Editing an antibody Fv against a UspA domain

The target is a UspA domain-containing protein from Burkholderiales: MYKVLIAIDGSEHANRAIEAVARLPREPGDLEVVLVNVSNPVYYGDIPAPALQQVDEARRLQQERVLEDAAQLLRANGLTLGARHGTSGPVAAEIVELARETGAHLIAMGTRGMGAVGSLFLGSVALNVVHQSPVPVLLVK

The starting antibody Fv is: VH: EVQLVESGGGLVQPGGSLRLSCAASGFIVGNRQMSWVRQAPGKGLEWVSLIKAFSDYTYYADSVKGRFTISRDNSKNTLYLQMNSLRAEDTAVYYCARLHNGYVGSSRTVWGQGTLVTVSS VL: DIQMTQSPSSLSASVGDRVTITCQASQDIRGYLNWYQQKPGKAPKLLIYDASWLNTGVPSRFSGSGSGTDFTFTISSLQPEDIATYYCQQNYNYPHTFGQGTKVEIK

The predicted pose of the binder on its target:
């Protein structure tokens, strides 16, 4: 089973990564997808303890929504969802670590994310994933 | 290989102190939310403490607040639990764990083997 | 604190039987519920996360369902290696409380 880790963030570029993986020339059922969403780390310095639980809940809910939307798009494109992961941390490092831990053969992602600037530049996450990845990286415009 | 190994358990008198260590390998402990969970002999699991990723922010069960302190040393990739003012009811096997956080899959949860703490006269 | 109440506290069943364990939260925890298996002398093992998601490598005879306050864990066909104590745990709010556990035995 060939395993593709797709990093998603709710952006159009991440959605196009799902669609691009669906178009890879493969036999049906040869490919399994691992979906990943990584929330940026939260530095909790000035947040009072009761508000931290509310911040944590809001972040989990947003991550759940992003992962579910991507799972629906994945299913609509005929892909098999093997696993999904939500985590928090430095985004590129987390993606690479998850690819290693899950045994992914390929990382697929958009060239830019939700906060990207300029249509001709790689986002910082994509650039750092390419630099750090132990496996091939498919970047999707 | 992702692994957690606890150490530092033993016999201690009531009112005493003990520091548990949890050595992590295969991942960076500072990048993960880490927990301590305990189990008294013949009893169920009890969540004890948690430290957030990328911060010093910590949470405790009411039964240990003010007495226990969770911490980590990222240069040694090690999680700690400092236990002060120990009581007989603190007698348990203590596990360190990287528990499920959001949509974490099987490859992301890790438990240590546990270390026994006995508090008795 | 969110209290987690498991039922039953113990059960005895034959190989091949369907086994059902319930877990009730004292307040709405949405789907933030995990199920663990623990064999004597061993650390707990995650079976089900987020109420219904089967952890990698867990046999398909295990399943979970529910949302809000009422959750169910099922073994569709009990096997001898399933003798263990099973725990639910919520991770919706701190502290991340466990249920009391359900001991499952073979007749």
């Amino acid at each position: 089973m060939y395993k593709v880790l797709i990093a998603i963030d709710g952006s159009e570029h991440a959605n196009r990564a799902i669609e691009a993986v669906a178009r890879l020339p493969r036999e049906p059922g040869d490919l399994e997808v691992v979906l990943v969403n990584v929330s940026n780390p939260v530095y909790y310095g000035d947040i009072p303890a009761p508000a931290l639980q509310q911040v944590d809940e809001a972040r989990r809910l947003q991550q759940e929504r992003v992962l579910e939307d991507a799972a629906q798009l994945l299913r609509a494109n005929g892909l098999t969802l093997g696993a999904r992961h939500g985590t928090s941390g430095p985004v590129a490092a987390e993606i690479v670590e998850l690819a290693r831990e899950t045994g992914a053969h390929l990382i697929a992602m958009g060239t830019r994310g939700m906060g990207a600037v300029g249509s001709l530049f790689l986002g910082s996450v994509a650039l750092n994933v390419v630099h750090q990845s132990p496996v091939p990286v498919l970047l999707v415009k | 290989e992702v692994q957690l190994v606890e150490s530092g358990g033993g016999l201690v008198q009531p009112g005493g102190s003990l520091r548990l260590s949890c050595a992590a390998s295969g991942f960076i402990v500072g990048n993960r939310q880490m927990s301590w969970v305990r189990q008294a002999p013949g009893k169920g699991l009890e969540w004890v403490s948690l430290i957030k990723a990328f911060s010093d922010y910590t949470y405790y069960a009411d039964s240990v607040k003010g007495r226990f302190t969770i911490s980590r040393d990222n240069s040694k990739n090690t999680l700690y639990l400092q236990m002060n003012s120990l009581r007989a009811e603190d007698t348990a096997v203590y596990y360190c764990a990287r528990l499920h956080n959001g949509y974490v899959g099987s490859s992301r949860t890790v438990w240590g083997q546990g270390t026994l703490v006995t508090v008795s006269s | 604190d969110i209290q987690m109440t498991q039922s039953p506290s113990s059960l005895s069943a034959s190989v091949g039987d369907r086994v059902t364990i319930t877990c009730q939260a004292s307040q709405d925890i949405r789907g933030y519920l995990n199920w663990y298996q623990q064999k004597p002398g061993k650390a707990p093992k995650l079976l089900i996360y987020d109420a219904s998601w089967l952890n990698t490598g867990v046999p398909s005879r295990f399943s979970g369902s529910g949302s809000g306050t009422d959750f169910t864990f099922t073994i569709s066909s009990l096997q001898p290696e399933d003798i263990a104590t099973y725990y639910c745990q919520q991770n919706y709010n701190y502290p991340h409380t466990f249920g009391q556990g359900t001991k499952v035995e073979i007749k």

The site includes a charged helix running through D56, R60 and E64, a strand around H85, loops bearing Y44 and P90, and an acidic helix with E94, E97 and E101. Numbering is sequential along each chain. All structures and outcomes here are model predictions, and none comes from an experiment. Each variant is compared with the parent, the best design so far.

1. Heavy-chain F54 in CDR-H2 rests against target P41, Y43, G89 and P90. What does the larger ring of F54W do? Prediction: the variant ranks about the same, and the parent stays. Tryptophan keeps G89 and P90 and hydrogen-bonds to E94 but leaves P41 and Y43, while heavy-chain R108 loses its E94 salt bridge. Gains and losses may cancel.

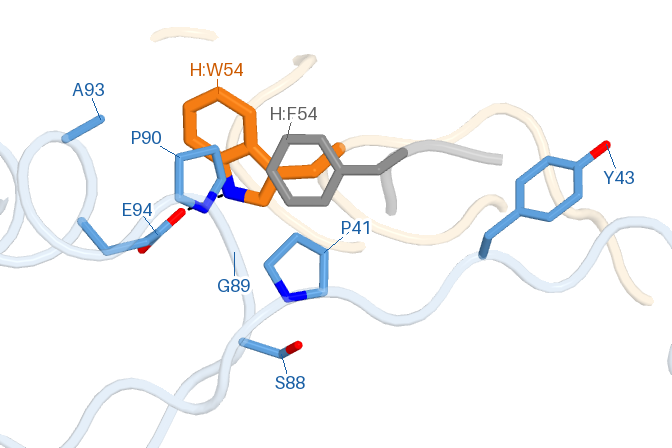
Heavy-chain F54W near target P41, Y43, P90 and E94, with the old side chain gray, the new one orange and target residues blue. Here and below, any dashes link polar atoms that lie close in one sampled model; a bond that most other predictions lack is treated as absent in the text.

2. Light-chain Y94 in CDR-L3 only grazes target Q53 and D56. How does Y94N fare? Prediction: it ranks better and becomes the parent. Asparagine makes no steady target contact, though heavy-chain V104 now meets target E64. Removing an underused ring may let neighboring loops settle, but the contacts offer no clear explanation.

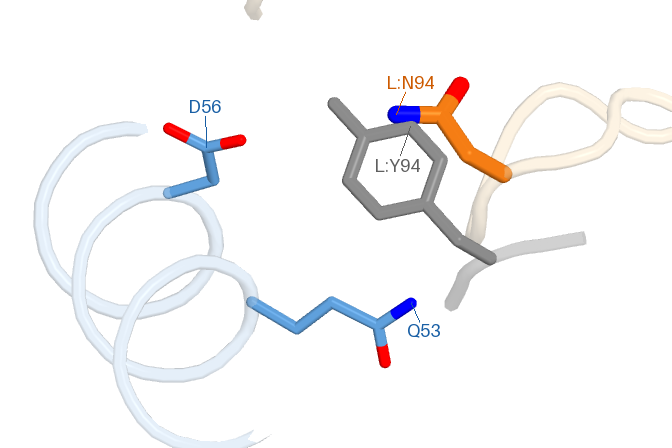
Light-chain Y94N with target Q53 and D56.

3. Heavy-chain R32 in CDR-H1 forms salt bridges with target E94 and E97, and A53 in CDR-H2 brushes target V42 and Y44. What follows from R32K/A53G? Prediction: computed binding goes up, and both edits are carried forward. Lysine keeps the bridges, glycine remains marginal, and heavy-chain Y103 gains contact with target D56. Either positive side chain seems to suit the acidic helix, and neither edit can be credited alone.

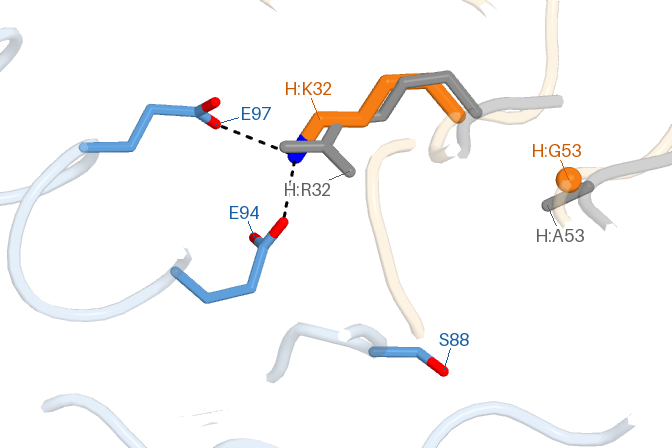
Heavy-chain R32K/A53G with target S88, E94 and E97.

4. Heavy-chain G102 in CDR-H3 lightly touches the target strand at G86, T87 and S88. What happens when G102D adds an acidic side chain? Prediction: the variant comes out ahead and is the new parent. Aspartate hydrogen-bonds to target H85 and T87, and the backbones of heavy-chain N101 and G105 gain bonds to the same strand. A short hydrogen-bond acceptor probably helps fasten the loop there.

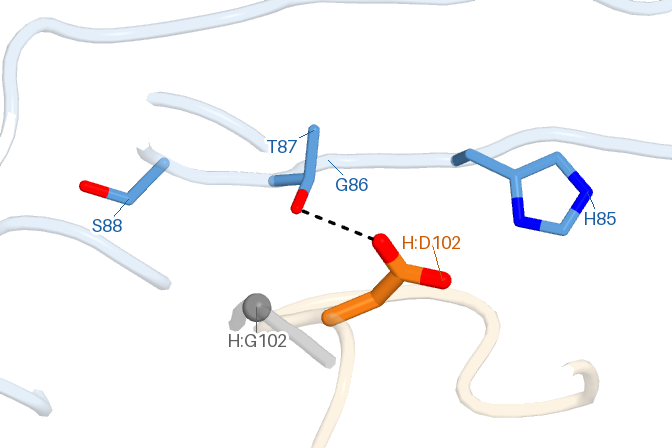
Heavy-chain G102D beside target H85, G86, T87 and S88.

5. Further along CDR-H3, heavy-chain G105 bonds through its backbone to target H85. How does G105R compare? Prediction: it ranks far worse and is dropped. Arginine lies against target R84, the H85 bond is gone, and heavy-chain D102 loses target T87. Repulsion between like charges, perhaps with crowding, probably unsettles the loop.

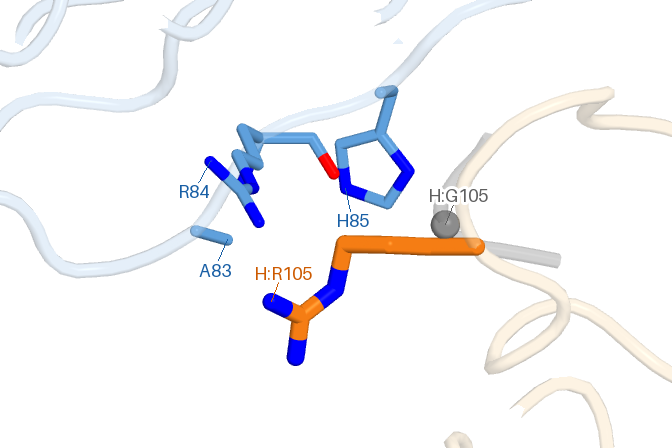
Heavy-chain G105R with target A83, R84 and H85.

6. Light-chain N93 in CDR-L3 skims target Q53. What does an aromatic ring bring in N93F? Prediction: computed binding is essentially unchanged, so the parent stays. Phenylalanine does settle against Q53, but covering this polar side chain seems to be worth little.

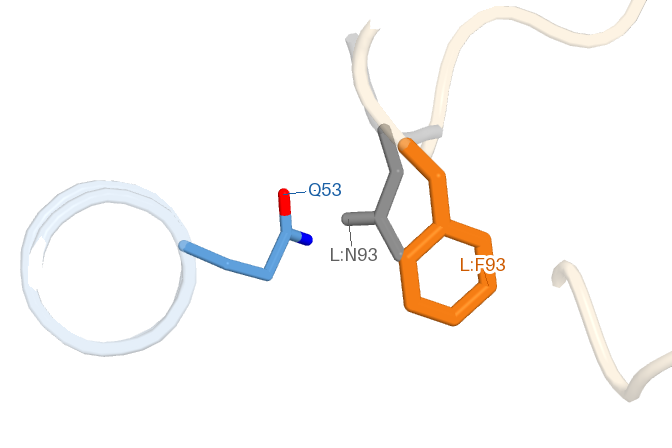
Light-chain N93F with target Q53.

7. Heavy-chain Y57 in CDR-H2 lies against target Y44 and L52 and hydrogen-bonds to the backbone of I47. What is the effect of Y57I? Prediction: the variant ranks level with the parent and is not adopted. Isoleucine keeps the nonpolar contacts and gives up the hydrogen bond, suggesting that the bond is dispensable.

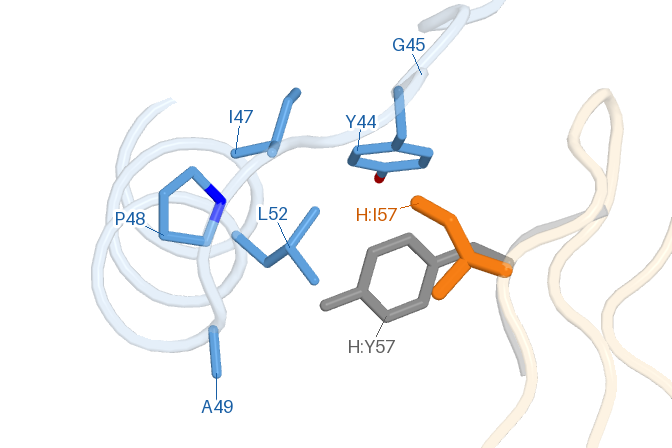
Heavy-chain Y57I near target Y44, I47 and L52.

8. Heavy-chain K52 in CDR-H2 touches target Y44 and pairs with D56, while light-chain R30 in CDR-L1 pairs with target E57 and E64. How do aromatics serve in heavy-chain K52W/light-chain R30Y? Prediction: computed binding goes down sharply, and the pair is discarded. Tryptophan reaches only target L52, and tyrosine finds no steady partner. Losing the salt bridges to this helix is the likely cost, though each edit's share is unknown.

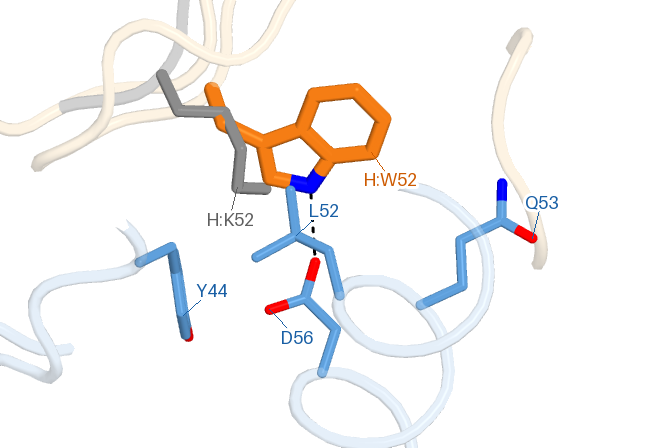
Heavy-chain K52W with target Y44, L52, Q53 and D56.

9. Heavy-chain Y59 in CDR-H2 has only glancing contact with target L52, and G105 has its backbone bond to target H85. Where does Y59T/G105N land? Prediction: it comes out about even, leaving the parent in place. Threonine makes no steady contact. Asparagine hydrogen-bonds to target H85 and the R84 backbone, while heavy-chain N101 and D102 lose their bonds to target T87. Position 105 can apparently hold a modest neutral side chain, with one set of bonds traded for another.

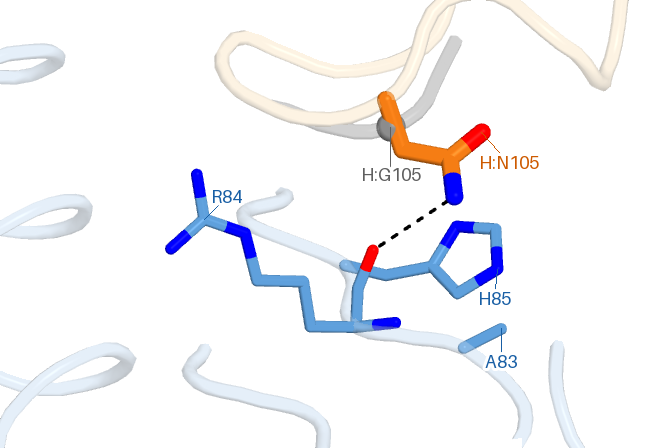
Heavy-chain G105N with target A83, R84 and H85.

10. Light-chain T56 in CDR-L2 has no steady contact with the target. What does T56H do? Prediction: the ranking hardly moves, and the parent is retained. Histidine just reaches target K3, so this position probably lies too far out to contribute much.

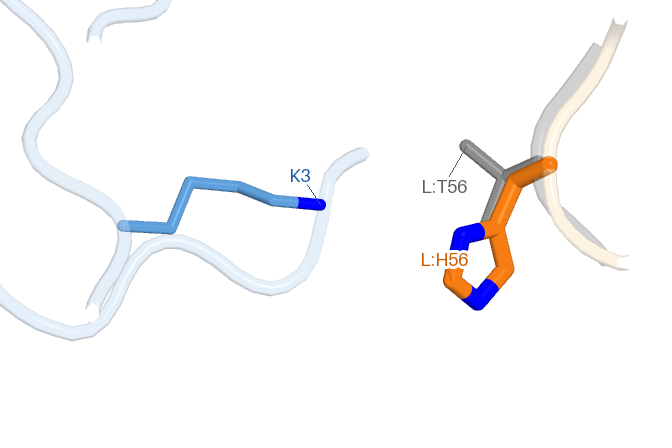
Light-chain T56H with target K3.

11. In CDR-H3, heavy-chain R98 pairs with target E101. Heavy-chain Y103 hydrogen-bonds to target D56 and R59, lies against them, R60 and S88, and bonds through its backbone to R60 and G86. What comes of R98S/Y103N? Prediction: the variant falls far behind and is set aside. The model cannot place it on the target with confidence, so no new contacts can be described. Losing the salt bridge, the ring or both could be responsible.

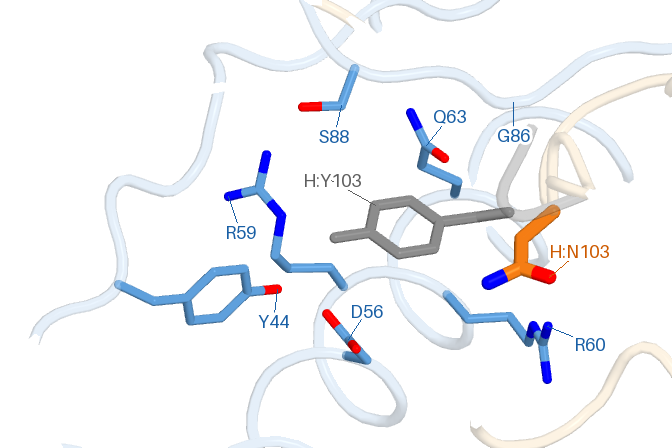
Heavy-chain Y103N, with the variant laid onto the earlier design's pose, near target D56, R59, R60 and G86.

12. Heavy-chain F54 still covers target P41, Y43, G89 and P90. What if F54G removes the side chain? Prediction: computed binding holds about steady, and the parent stays. Glycine makes no lasting target contact. Since both enlarging and deleting the ring leave the ranking much the same, this patch seems to contribute little despite its snug appearance.

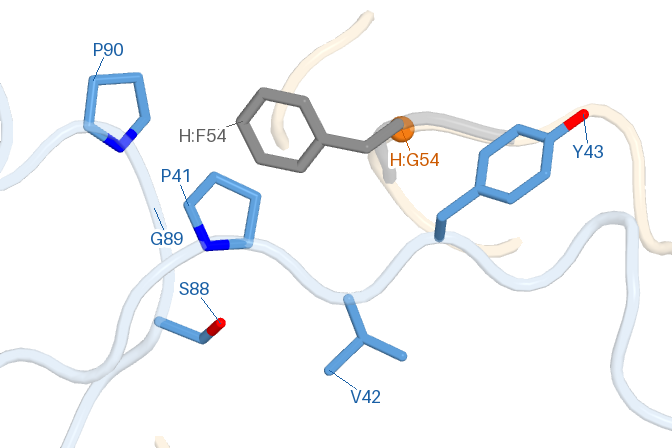
Heavy-chain F54G near target P41, Y43, G89 and P90.

13. Heavy-chain Y103 spans the target's D56–R60 stretch and the strand at G86 and S88. How does Y103K perform alone? Prediction: it ranks far worse and is not kept. Lysine merely brushes G86, and heavy-chain N101, D102 and V104 lose hydrogen bonds to the strand. The tyrosine probably anchors the whole loop, a job ill suited to a flexible positive side chain near target R59 and R60.

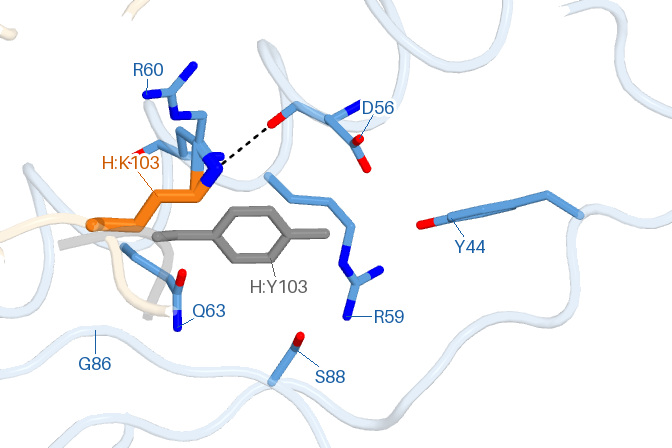
Heavy-chain Y103K with target D56, R59, R60, G86 and S88.

14. Light-chain Y92 in CDR-L3 leans on target E57 and hydrogen-bonds to it, while its backbone bonds to target R60. What does a positive charge do in Y92R? Prediction: computed binding goes down steeply, so tyrosine stays. Arginine forms a salt bridge with E57, but the R60 bond disappears, as does the bridge from light-chain R30 to target E64. The new charge pair apparently cannot replace the arrangement that the ring supports.

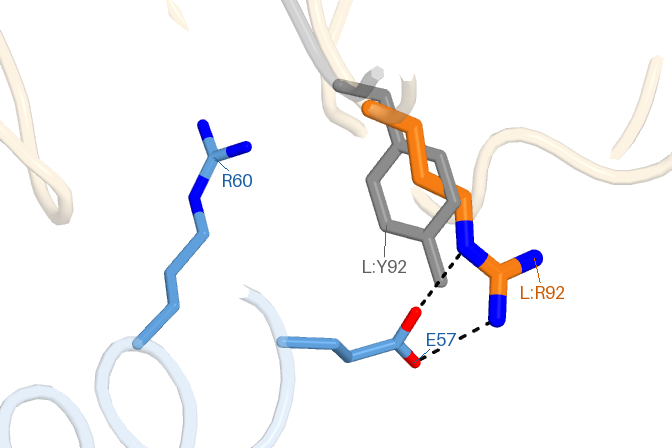
Light-chain Y92R with target E57 and R60.

15. Heavy-chain D102 bonds to target H85 and T87, while light-chain Y32 in CDR-L1 rests on target R60 and bonds to E64. What results from heavy-chain D102G/light-chain Y32R? Prediction: the variant comes out far behind, and neither edit is kept. Glycine gives up the strand bonds, and arginine pairs with E64 but sits beside the like-charged R60. Undoing the gain of variant 4 probably hurts, and repulsion may add to the loss.

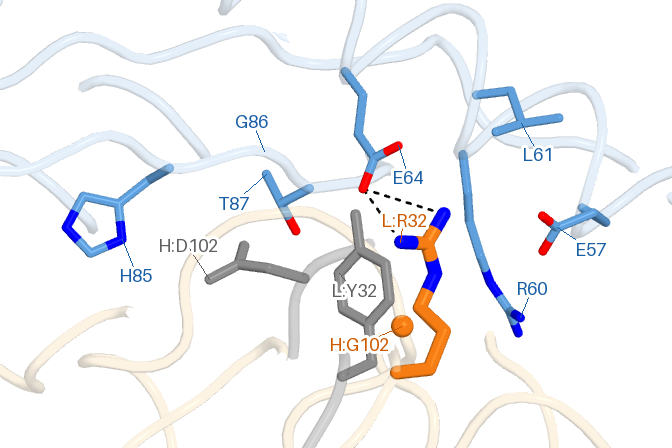
Light-chain Y32R and heavy-chain D102G with target R60, E64, H85 and T87.

16. Heavy-chain G105 again starts with its backbone bond to target H85. How does G105K fare? Prediction: it ranks far below the parent and is dropped. Lysine sits near target R84, and both it and heavy-chain D102 lack the H85 bond. With arginine also unfavorable and asparagine tolerated in variant 9, the likely problem is a long, positive side chain beside R84.

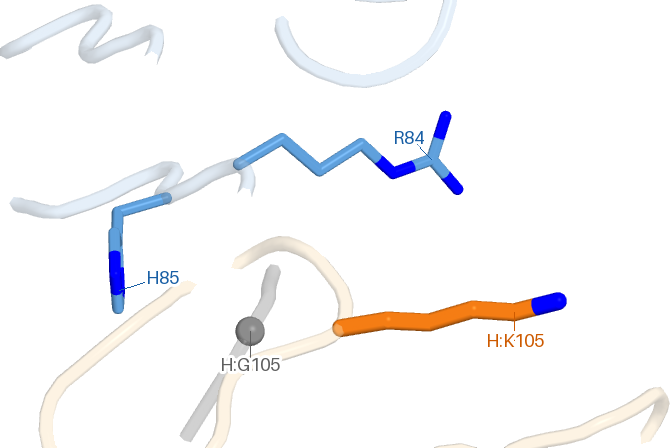
Heavy-chain G105K with target R84 and H85.

17. Light-chain W53 in CDR-L2 lies against target L81 and R84, and light-chain Y92 engages target E57 and R60. What does W53Y/Y92L do? Prediction: computed binding goes down, and the parent stands. The smaller ring at 53 scarcely reaches R84, while leucine keeps the backbone bond to R60 but loses E57. Either loss of contact could explain the decline.

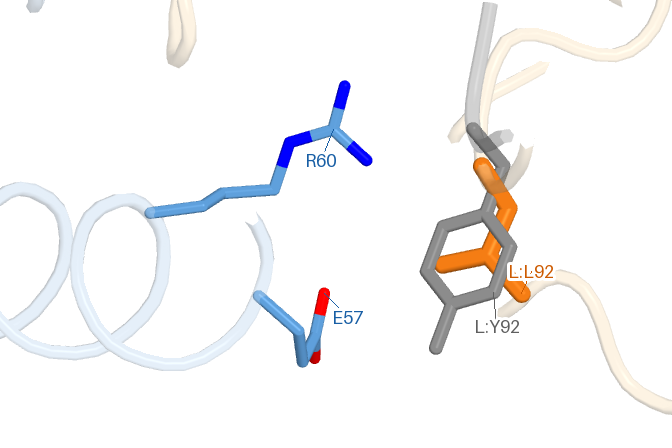
Light-chain Y92L with target E57 and R60.

The best design is variant 4, which carries light-chain Y94N and heavy-chain R32K/A53G/G102D. It ranks far better than the start, and its predicted interface is confident.

Its sequence is: VH: EVQLVESGGGLVQPGGSLRLSCAASGFIVGNKQMSWVRQAPGKGLEWVSLIKGFSDYTYYADSVKGRFTISRDNSKNTLYLQMNSLRAEDTAVYYCARLHNDYVGSSRTVWGQGTLVTVSS VL: DIQMTQSPSSLSASVGDRVTITCQASQDIRGYLNWYQQKPGKAPKLLIYDASWLNTGVPSRFSGSGSGTDFTFTISSLQPEDIATYYCQQNYNNPHTFGQGTKVEIK

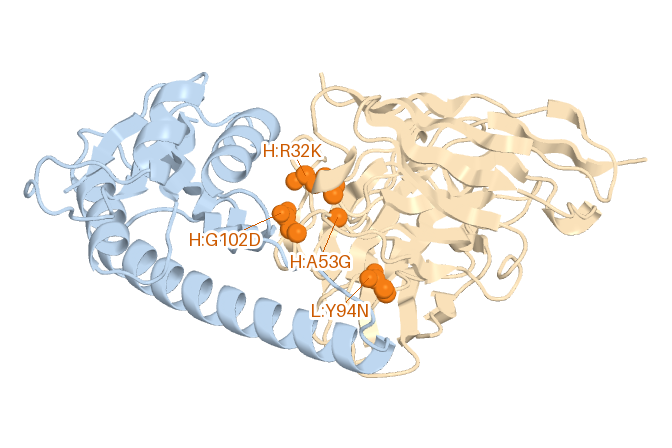
The final complex, with the target pale blue, the binder pale orange and side chains that differ from the start as orange spheres.

The predictions favor a CDR-H3 fastened to the target's H85–T87 strand, with aspartate at heavy-chain 102, tyrosine at 103 reaching across to target D56, R59 and R60, and glycine or possibly asparagine at 105. Around it, the favored design meets acidic residues with positive ones: heavy-chain K32, R98 and R108 face target E94, E97 and E101, while heavy-chain K52 and light-chain R30 face target D56, E57 and E64. Light-chain Y92 is preferred against target E57 and R60. Light-chain Y32 and W53 also look worth keeping, although they, like the charged positions, are changed only in combination or not at all.

The models prefer asparagine to tyrosine at light-chain 94, and are largely indifferent to the edits tried at heavy-chain 54 and 57 and light-chain 56 and 93. They disfavor long positive side chains beside target R84 or R60, and giving up a well-seated tyrosine, even for a new salt bridge.